# Editing a nanobody against an HTH luxR-type protein

The target is an HTH luxR-type domain-containing protein from Streptomycetaceae.

Target sequence: MSDRGGLAVVPDIPVPNWARELERVPLLSVREGQTFALLGAGWSNRRIALRLQVTERTVKAHVASILAKLQVESRLQAGLVALSYRHLYQSTVPGRVVAG

Starting nanobody, numbered sequentially along the chain: QVQLVESGGGVVQPGRSLRLSCAASGSNGFKYEGGWYRQAPGKQRELVASINNFLLETNYADSVKGRFTISRDNSKNTMYLQMNSLKPEDTAVYYCYAQRVIFRGGYTAEEYDYWGQGTQVTVSS

The predicted pose of the binder on its target:
Amino acid sequence: MSDRGGLAVVPDIPVPNWARELERVPLLSVREGQTFALLGAGWSNRRIALRLQVTERTVKAHVASILAKLQVESRLQAGLVALSYRHLYQSTVPGRVVAG
Amino acid sequence: QVQLVESGGGVVQPGRSLRLSCAASGSNGFKYEGGWYRQAPGKQRELVASINNFLLETNYADSVKGRFTISRDNSKNTMYLQMNSLKPEDTAVYYCYAQRVIFRGGYTAEEYDYWGQGTQVTVSS
Repeated sequence: MSDRGGLAVVPDIPVPNWARELERVPLLSVREGQTFALLGAGWSNRRIALRLQVTERTVKAHVASILAKLQVESRLQAGLVALSYRHLYQSTVPGRVVAG
Repeated sequence: QVQLVESGGGVVQPGRSLRLSCAASGSNGFKYEGGWYRQAPGKQRELVASINNFLLETNYADSVKGRFTISRDNSKNTMYLQMNSLKPEDTAVYYCYAQRVIFRGGYTAEEYDYWGQGTQVTVSS
């Protein structure tokens, strides 16, 4: 069986399971929660700091606390949990009807 | 348990502004989602505006978009609705609400809703 054109087949990557981490989201403070949401949007510390009107040092402290509270290994994982949180919220909490 | 108290309603002329306040007592009632519904006589209750701190999302009814602004003061555990360019059709009882959503194993949502008693807004000549 030859590999045509030298292109390897990329195997499916398992969908991450963040159930335990999602249960820990209530441990976040209000400011940590706002930072968490922006991590899920892929924002830099500088952009987060400007939006929340705090220093980058404060954002770094929030990120460290988020990692500890969610028990994740990295900023990237925290962002993935945040994205999962948004998706799950939108898919399982019925949207409130906006009257037209 | 969370208790919500609205204030700031009243009678105003068309084109004027009002600011509604909703103070929460108890454990951080607006940490997650909060917002305002309104109900005019003979009509169903409708969502006016909502804010979610963990999603950093705001939503507005089309009929109020551009005129109303929802905001929150975390230090006072208070949520606000700034209502500009008021029209007679904005006349209603305005209710604030708070919602907590907690996810448990298997991605199951548990929802807890809390409501204020309402404040009357009347826009008339």

All structures and outcomes here were computed, and none was measured in an experiment.

## Contacts from CDR2 and CDR3

Round 1 made N53K, L56T and V101A in the starting nanobody, the first template (the best design so far). Binder N53 had grazed target G33 and Q34, L56 had packed against target Q34, A37 and L38, and V101 against target Y89 and V93. Predicted affinity decreased sharply. No reliable pose emerged, so the cause was uncertain, although shrinking hydrophobic side chains in both loops may have removed needed packing.

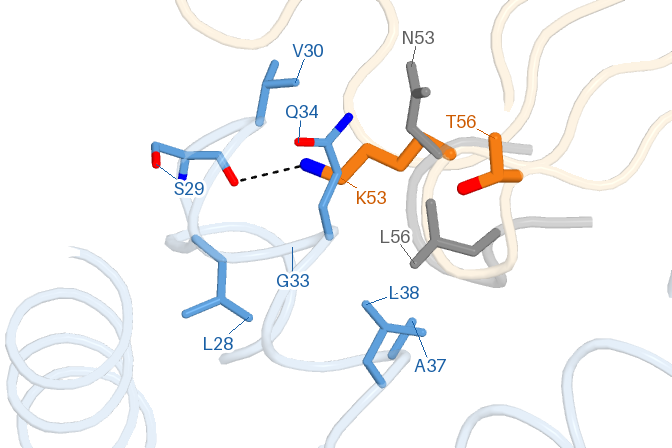
N53K and L56T near target G33, Q34, A37 and L38, with old side chains gray, new ones orange and target residues blue. Each close-up shows one of several predicted models, with close polar atoms joined by dashes; some don't hold up in repeat predictions, and the text doesn't count them.

Round 2 combined Q99R and Y107R. Binder Q99 had hydrogen-bonded to target Y89, while Y107 had hydrogen-bonded to target N17 and the W18 backbone and rested on A19, L22 and L88. The result was a large predicted gain, and this design became the template. R99 only brushed target Y89 and V93, R107 had no stable contact, and binder I102 now packed against target P26. These contacts did not explain the gain, but they showed that the tyrosine's interactions were dispensable.

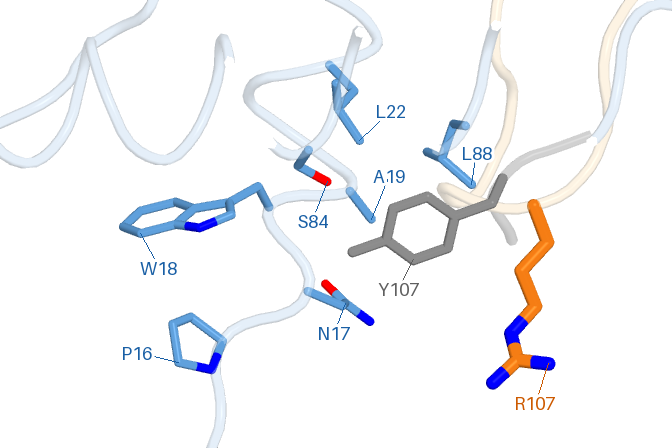
Y107R with target N17, W18, A19, L22 and L88.

## CDR1 and the surface around target P26

Round 3 introduced K31L, I102V and A109L. Binder K31 had hydrogen-bonded to the backbone of target P26 and L28 and packed against V30; I102 had lain on target P26, and A109 had grazed target T92. The edits were predicted to impair binding and were dropped. L109 reached target L88 and Y89, but L31 and V102 made only faint contact. The pose shifted, letting binder F30 bond to the target backbone while binder E33 and N52 lost their hydrogen bonds to target Y89, perhaps an unfavorable exchange.

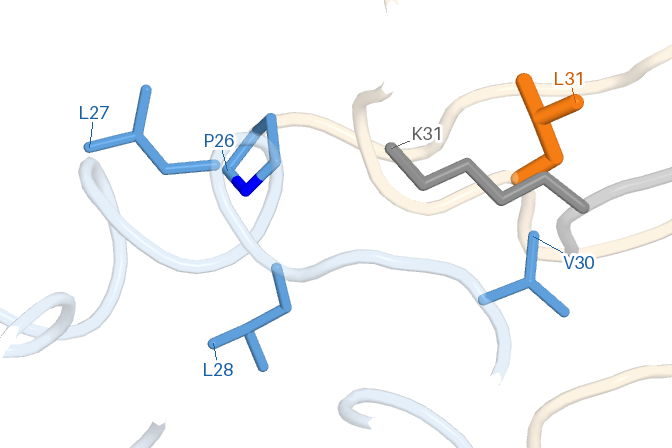
K31L beside target P26, L28 and V30.

Round 4 paired Y32W with N52F. Binder Y32 had lightly touched target P26 and Y85, and N52 had hydrogen-bonded to target Y89. A predicted loss followed, leaving the template unchanged. W32 packed against target P26 and F52 against target Y85 and Y89, while binder I102 left P26. The added aromatic surface may not have compensated for that contact and the lost hydrogen bond.

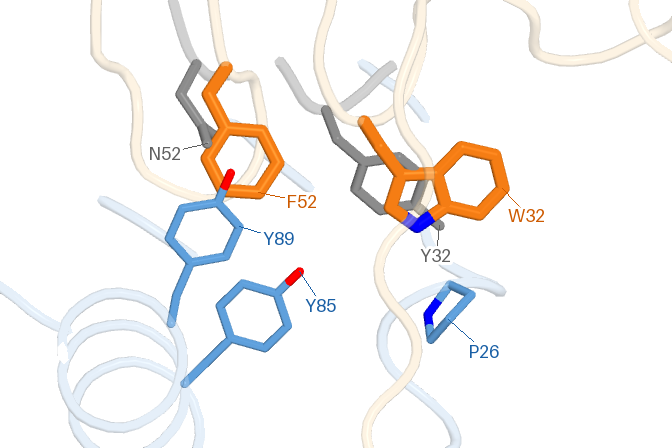
N52F and Y32W with target P26, Y85 and Y89.

## CDR2 against the target helices

Round 5 tested F54A and E110L. The ring of binder F54 had packed against target V25, L28, G33 and Y85, whereas E110 had no lasting contact. Predicted affinity fell steeply, and the template stayed. A54 retained only target Y85, binder L56 lost target A37, and L110 remained out of contact. Removing the ring from a largely nonpolar patch was the likelier cause.

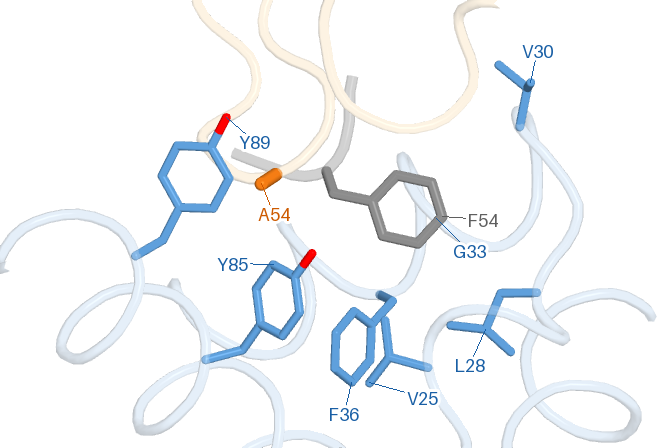
F54A with target V25, L28, G33 and Y85.

Round 6 changed the same phenylalanine with F54L and added R104K, where the arginine had just reached target E23. This pair was predicted to impair binding and was set aside. K104 kept the faint contact, and L54 held target V25, G33 and Y85 but not L28. The loss was smaller than in the alanine round, consistent with leucine filling part of the ring's space.

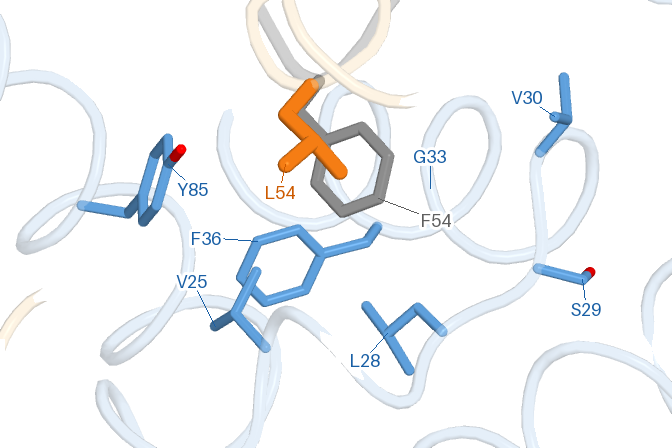
F54L with target V25, L28, G33 and Y85.

Round 7 made K31R and L55D. Binder K31 had bonded to the target backbone at P26 and L28. L55 had packed against target Y85, R86 and Y89, with its backbone hydrogen-bonded to R86. The predicted loss was large, and neither edit was kept. In a shifted pose, R31 merely skimmed target V30 and D55 skimmed target R51, while hydrogen bonds to target Y89 and Q34 disappeared. A charged carboxylate probably suited the tyrosine-lined site poorly, even with an arginine nearby.

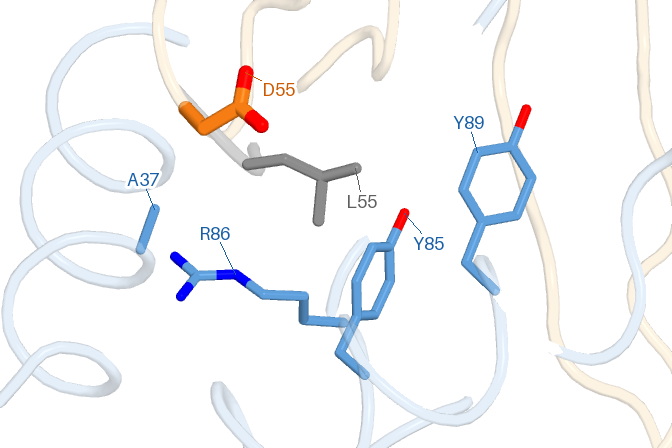
L55D with target Y85, R86 and Y89.

## CDR1 and CDR3 around target Y89

Round 8 joined K31L, again removing the lysine's bonds to the target backbone, with A109P and E111G. Binder A109 had made slight contact with target T92, and E111 with target V93 and P94. Predicted affinity decreased, so the template stood. P109 packed against target Y89, G111 remained peripheral and L31 had no steady partner. As the pose shifted, binder F30 moved onto target G33 and F54 left target V25, L28 and G33, a patch that F30 may have covered incompletely.

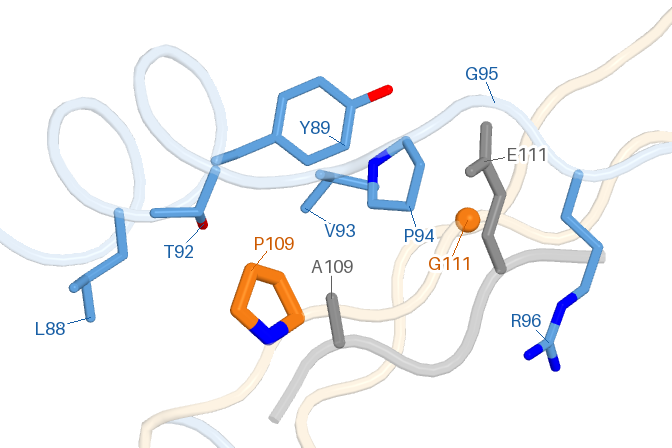
E111G and A109P with target Y89, T92, V93, P94 and R96.

Round 9 coupled the same K31L edit with Y32P, replacing a tyrosine at the fringe of target P26 and Y85. The pair brought a predicted loss and was discarded. P32 packed against target Y89, and L31 made no stable contact. Binder F54 again left its patch, while F30 packed against target V25 and bonded to the backbone of P26 and L28. The contacts alone did not account for the loss; proline may have constrained the loop unfavorably.

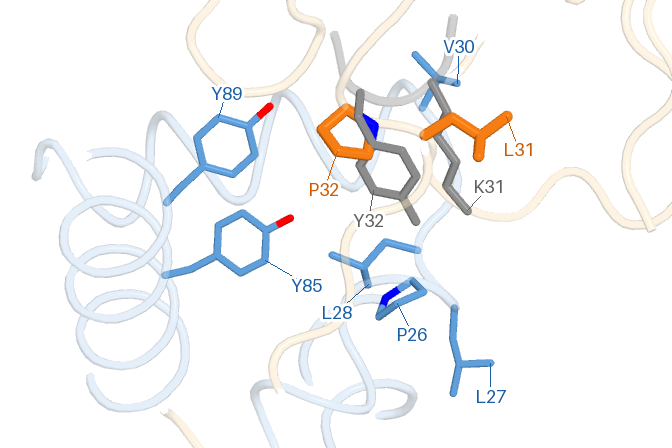
K31L and Y32P with target P26, L28, V30, Y85 and Y89.

## Along the CDR3 loop

Round 10 made T108I and E111A. Binder T108 had lacked a steady contact, and E111 had grazed target V93 and P94. Predicted affinity was essentially unchanged, and the template was retained. I108 packed against target L88, Y89 and V93, A111 brushed V93, and binder F103 gained target L22 and E23. However, binder V101 lost target V93 and I102 lost target P26, so new packing seemed to replace old packing.

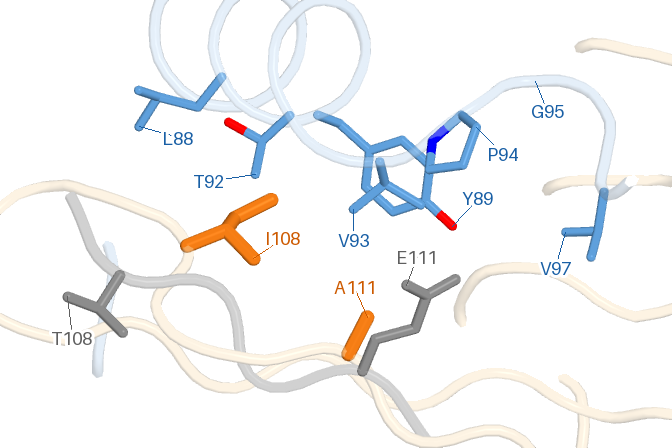
T108I and E111A with target L88, Y89, V93 and P94.

Round 11 brought two conservative edits, I102L and R107K. Binder I102 had packed against target P26, and R107 had no persistent partner. Predicted affinity increased, and both edits entered the template. L102 only lightly touched target P26, as K107 did target L88. Such sparse contacts offered no explanation, and neither edit could be credited alone.

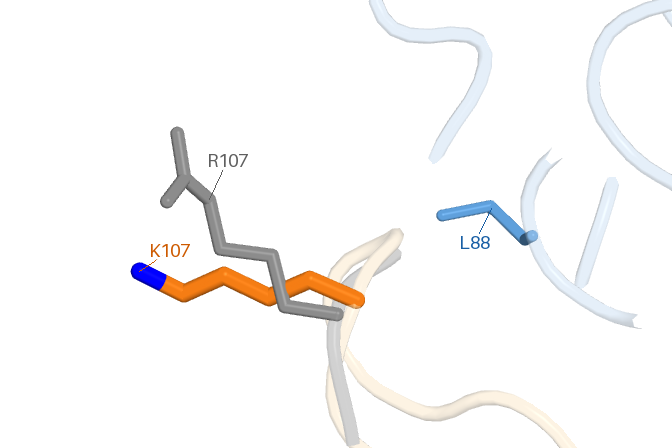
R107K beside target L88.

Round 12 tested Y97K and L102V. Binder Y97 had hydrogen-bonded to target R96, and L102 had brushed target P26. They were predicted to impair binding and were not carried forward. Neither new residue held a contact, although binder Y32 now packed against target P26. Replacing a hydrogen-bond partner of an arginine with another positive residue may have been costly, as may the shorter reach of valine.

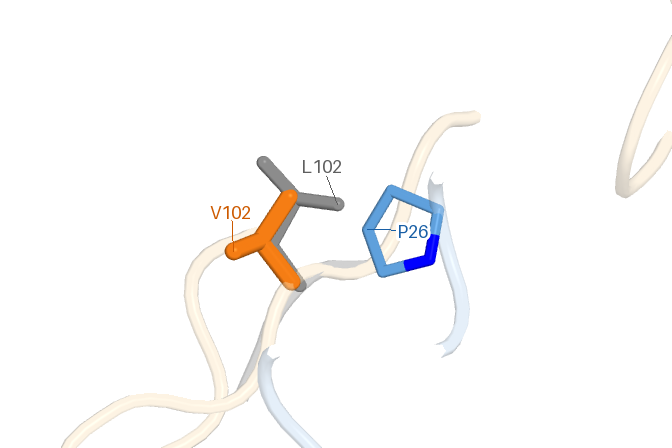
L102V beside target P26.

## CDR2 and CDR3 near the target's charged residues

Round 13 combined N52G, E57D and R99E. Binder N52 had hydrogen-bonded to target Y89, E57 had formed a salt bridge with target R86, and R99 had sat near the like charge of target R96. A large predicted loss resulted, and the template stayed. The complex could not be placed reliably. Any benefit from reversing the charge at 99 may have been outweighed by removing the amide at 52 and shortening the acid at 57.

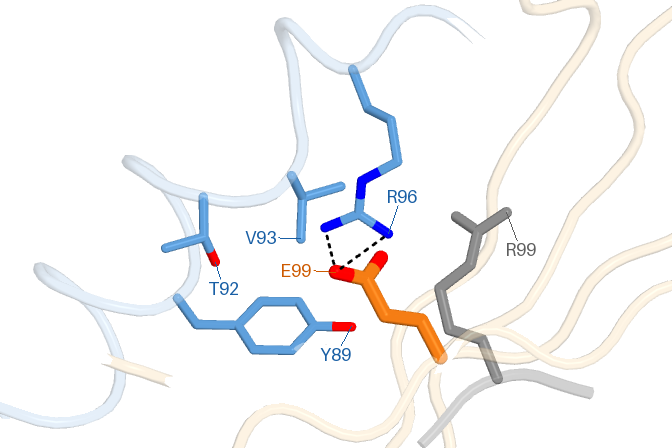
R99E with target Y89, V93 and R96.

Round 14 made F54V, L102G and R104A. Binder F54 had covered target V25, L28, G33 and Y85, while L102 and R104 had grazed target P26 and E23, respectively. Predicted affinity dropped markedly, and the edits were rejected. No dependable pose remained to inspect. The outcome fitted a need for bulk at 54, although all three side chains had shrunk.

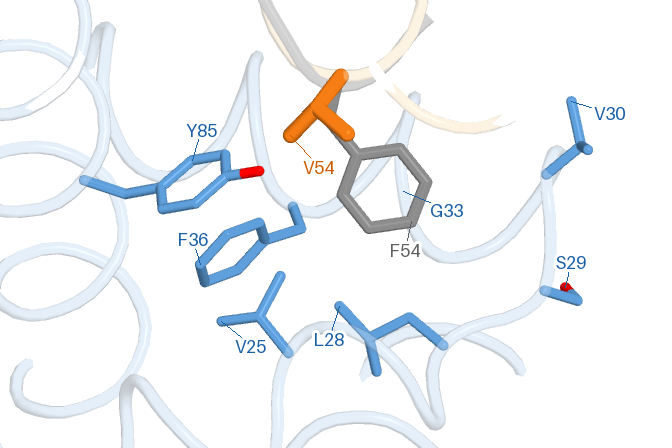
F54V with target V25, L28, G33 and Y85.

## CDR1 and CDR3 around target Y85 and L88

Round 15 paired Y32G with F103Y. Binder Y32 had lightly touched target P26 and Y85, and F103 had packed against target Y85, L88 and Y89. The pair was predicted to impair binding severely and was dropped. G32 had no steady contact, and Y103 kept target Y85 and L88 but exchanged Y89 for L22. The hydroxyl may have suited this hydrophobic surface poorly, or glycine may have loosened CDR1.

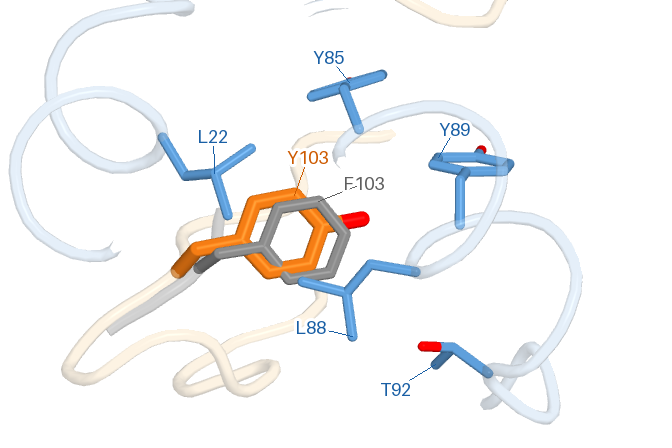
F103Y with target L22, Y85, L88 and Y89.

Round 16 introduced E33L, Y97P and F103N. Binder E33 had hydrogen-bonded to target Y89 and formed a salt bridge with target R96. Y97 had also bonded to R96, and F103 had rested on target Y85, L88 and Y89. The predicted loss was large, leaving the template in place. The nanobody adopted a different pose, with L33 at target Y89 and S91, N103 at target A19, and P97 out of contact. Losing the ring together with these polar links probably undermined the earlier arrangement.

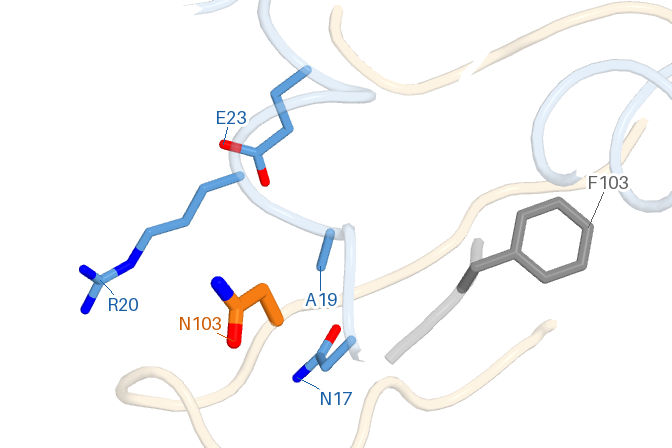
F103N with target N17, A19, R20 and E23, with the old binder laid onto the new pose.

Round 17 made K31L, Y32V and G34T. Binder K31 had bonded to the backbone of target P26 and L28 and packed against V30. Y32 had skimmed target P26 and Y85, and G34 had no stable contact. This combination gave a predicted gain and became the template. V32 packed against target Y89, L31 grazed target V30, and T34 made no steady contact. The pose shifted, and binder F30 took over the patch around target V25 and P26 as F54 moved away. Round 9 had lost predicted affinity with a similar shift, so valine or threonine may have supported this arrangement better, although the templates also differed.

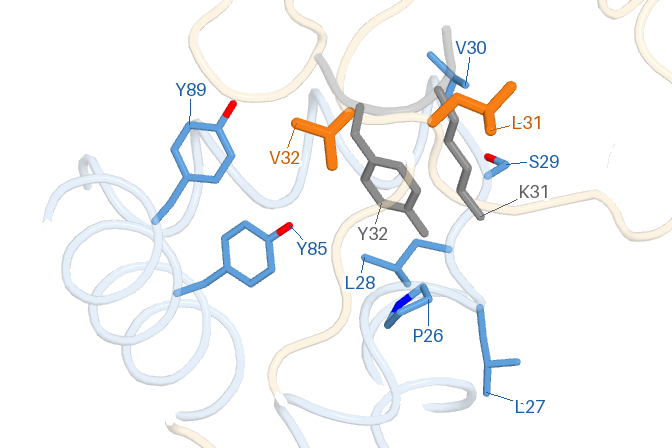
K31L and Y32V with target P26, L28, V30, Y85 and Y89.

## What the target favors

The best design came from round 17 and carried K31L, Y32V, G34T, Q99R, I102L and Y107K. Its interface was modelled with confidence, and its predicted affinity was far above that of the start.

Final sequence: QVQLVESGGGVVQPGRSLRLSCAASGSNGFLVETGWYRQAPGKQRELVASINNFLLETNYADSVKGRFTISRDNSKNTMYLQMNSLKPEDTAVYYCYARRVLFRGGKTAEEYDYWGQGTQVTVSS

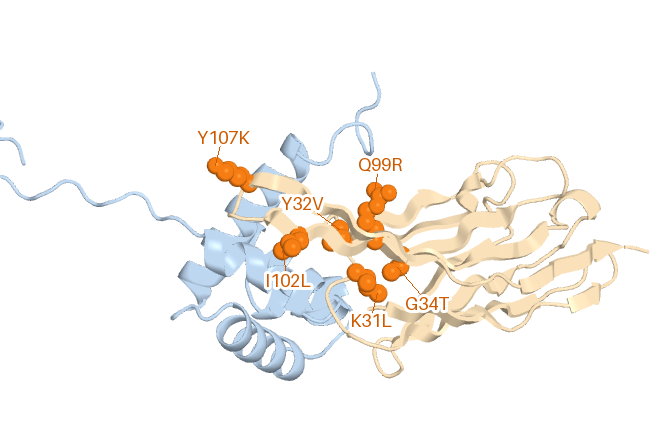
The final complex, with the target pale blue, the binder pale orange and side chains that differ from the start as orange spheres.

The predictions favored large hydrophobic side chains on neighboring patches. In the final model, binder F30 covered target V25, P26, L28, V30 and G33 and bonded to the backbone of P26 and L28. F54 had moved onto target F36, A37, Y85 and R86, and F103 lay on target Y85, L88 and Y89. Aliphatic residues filled in around them: binder V32 and L55 on target Y89, L56 on target Q34, L38 and R51, and L102 on target E23 and P26.

Polar contacts completed the interface. The amides of binder N52 and N53 hydrogen-bonded to target Y89 and Q34, respectively, the G105 backbone bonded to target E23, and E111 formed a salt bridge with target R96. That bridge was specific to the final arrangement among the poses described, and binder R99 was tolerated near R96 despite its like charge.

Because edits came in groups, the cautions are inferences. The predictions disfavored smaller residues at binder 54, more polar ones at 55, 56 and 103, and loss of the amide at 52. At 32, valine appeared in a predicted gain, whereas glycine, proline and tryptophan appeared in losses. Leucine at 31 depended on its companions. Extra packing from 108 or 109 brought no predicted benefit in designs that gave up contacts elsewhere.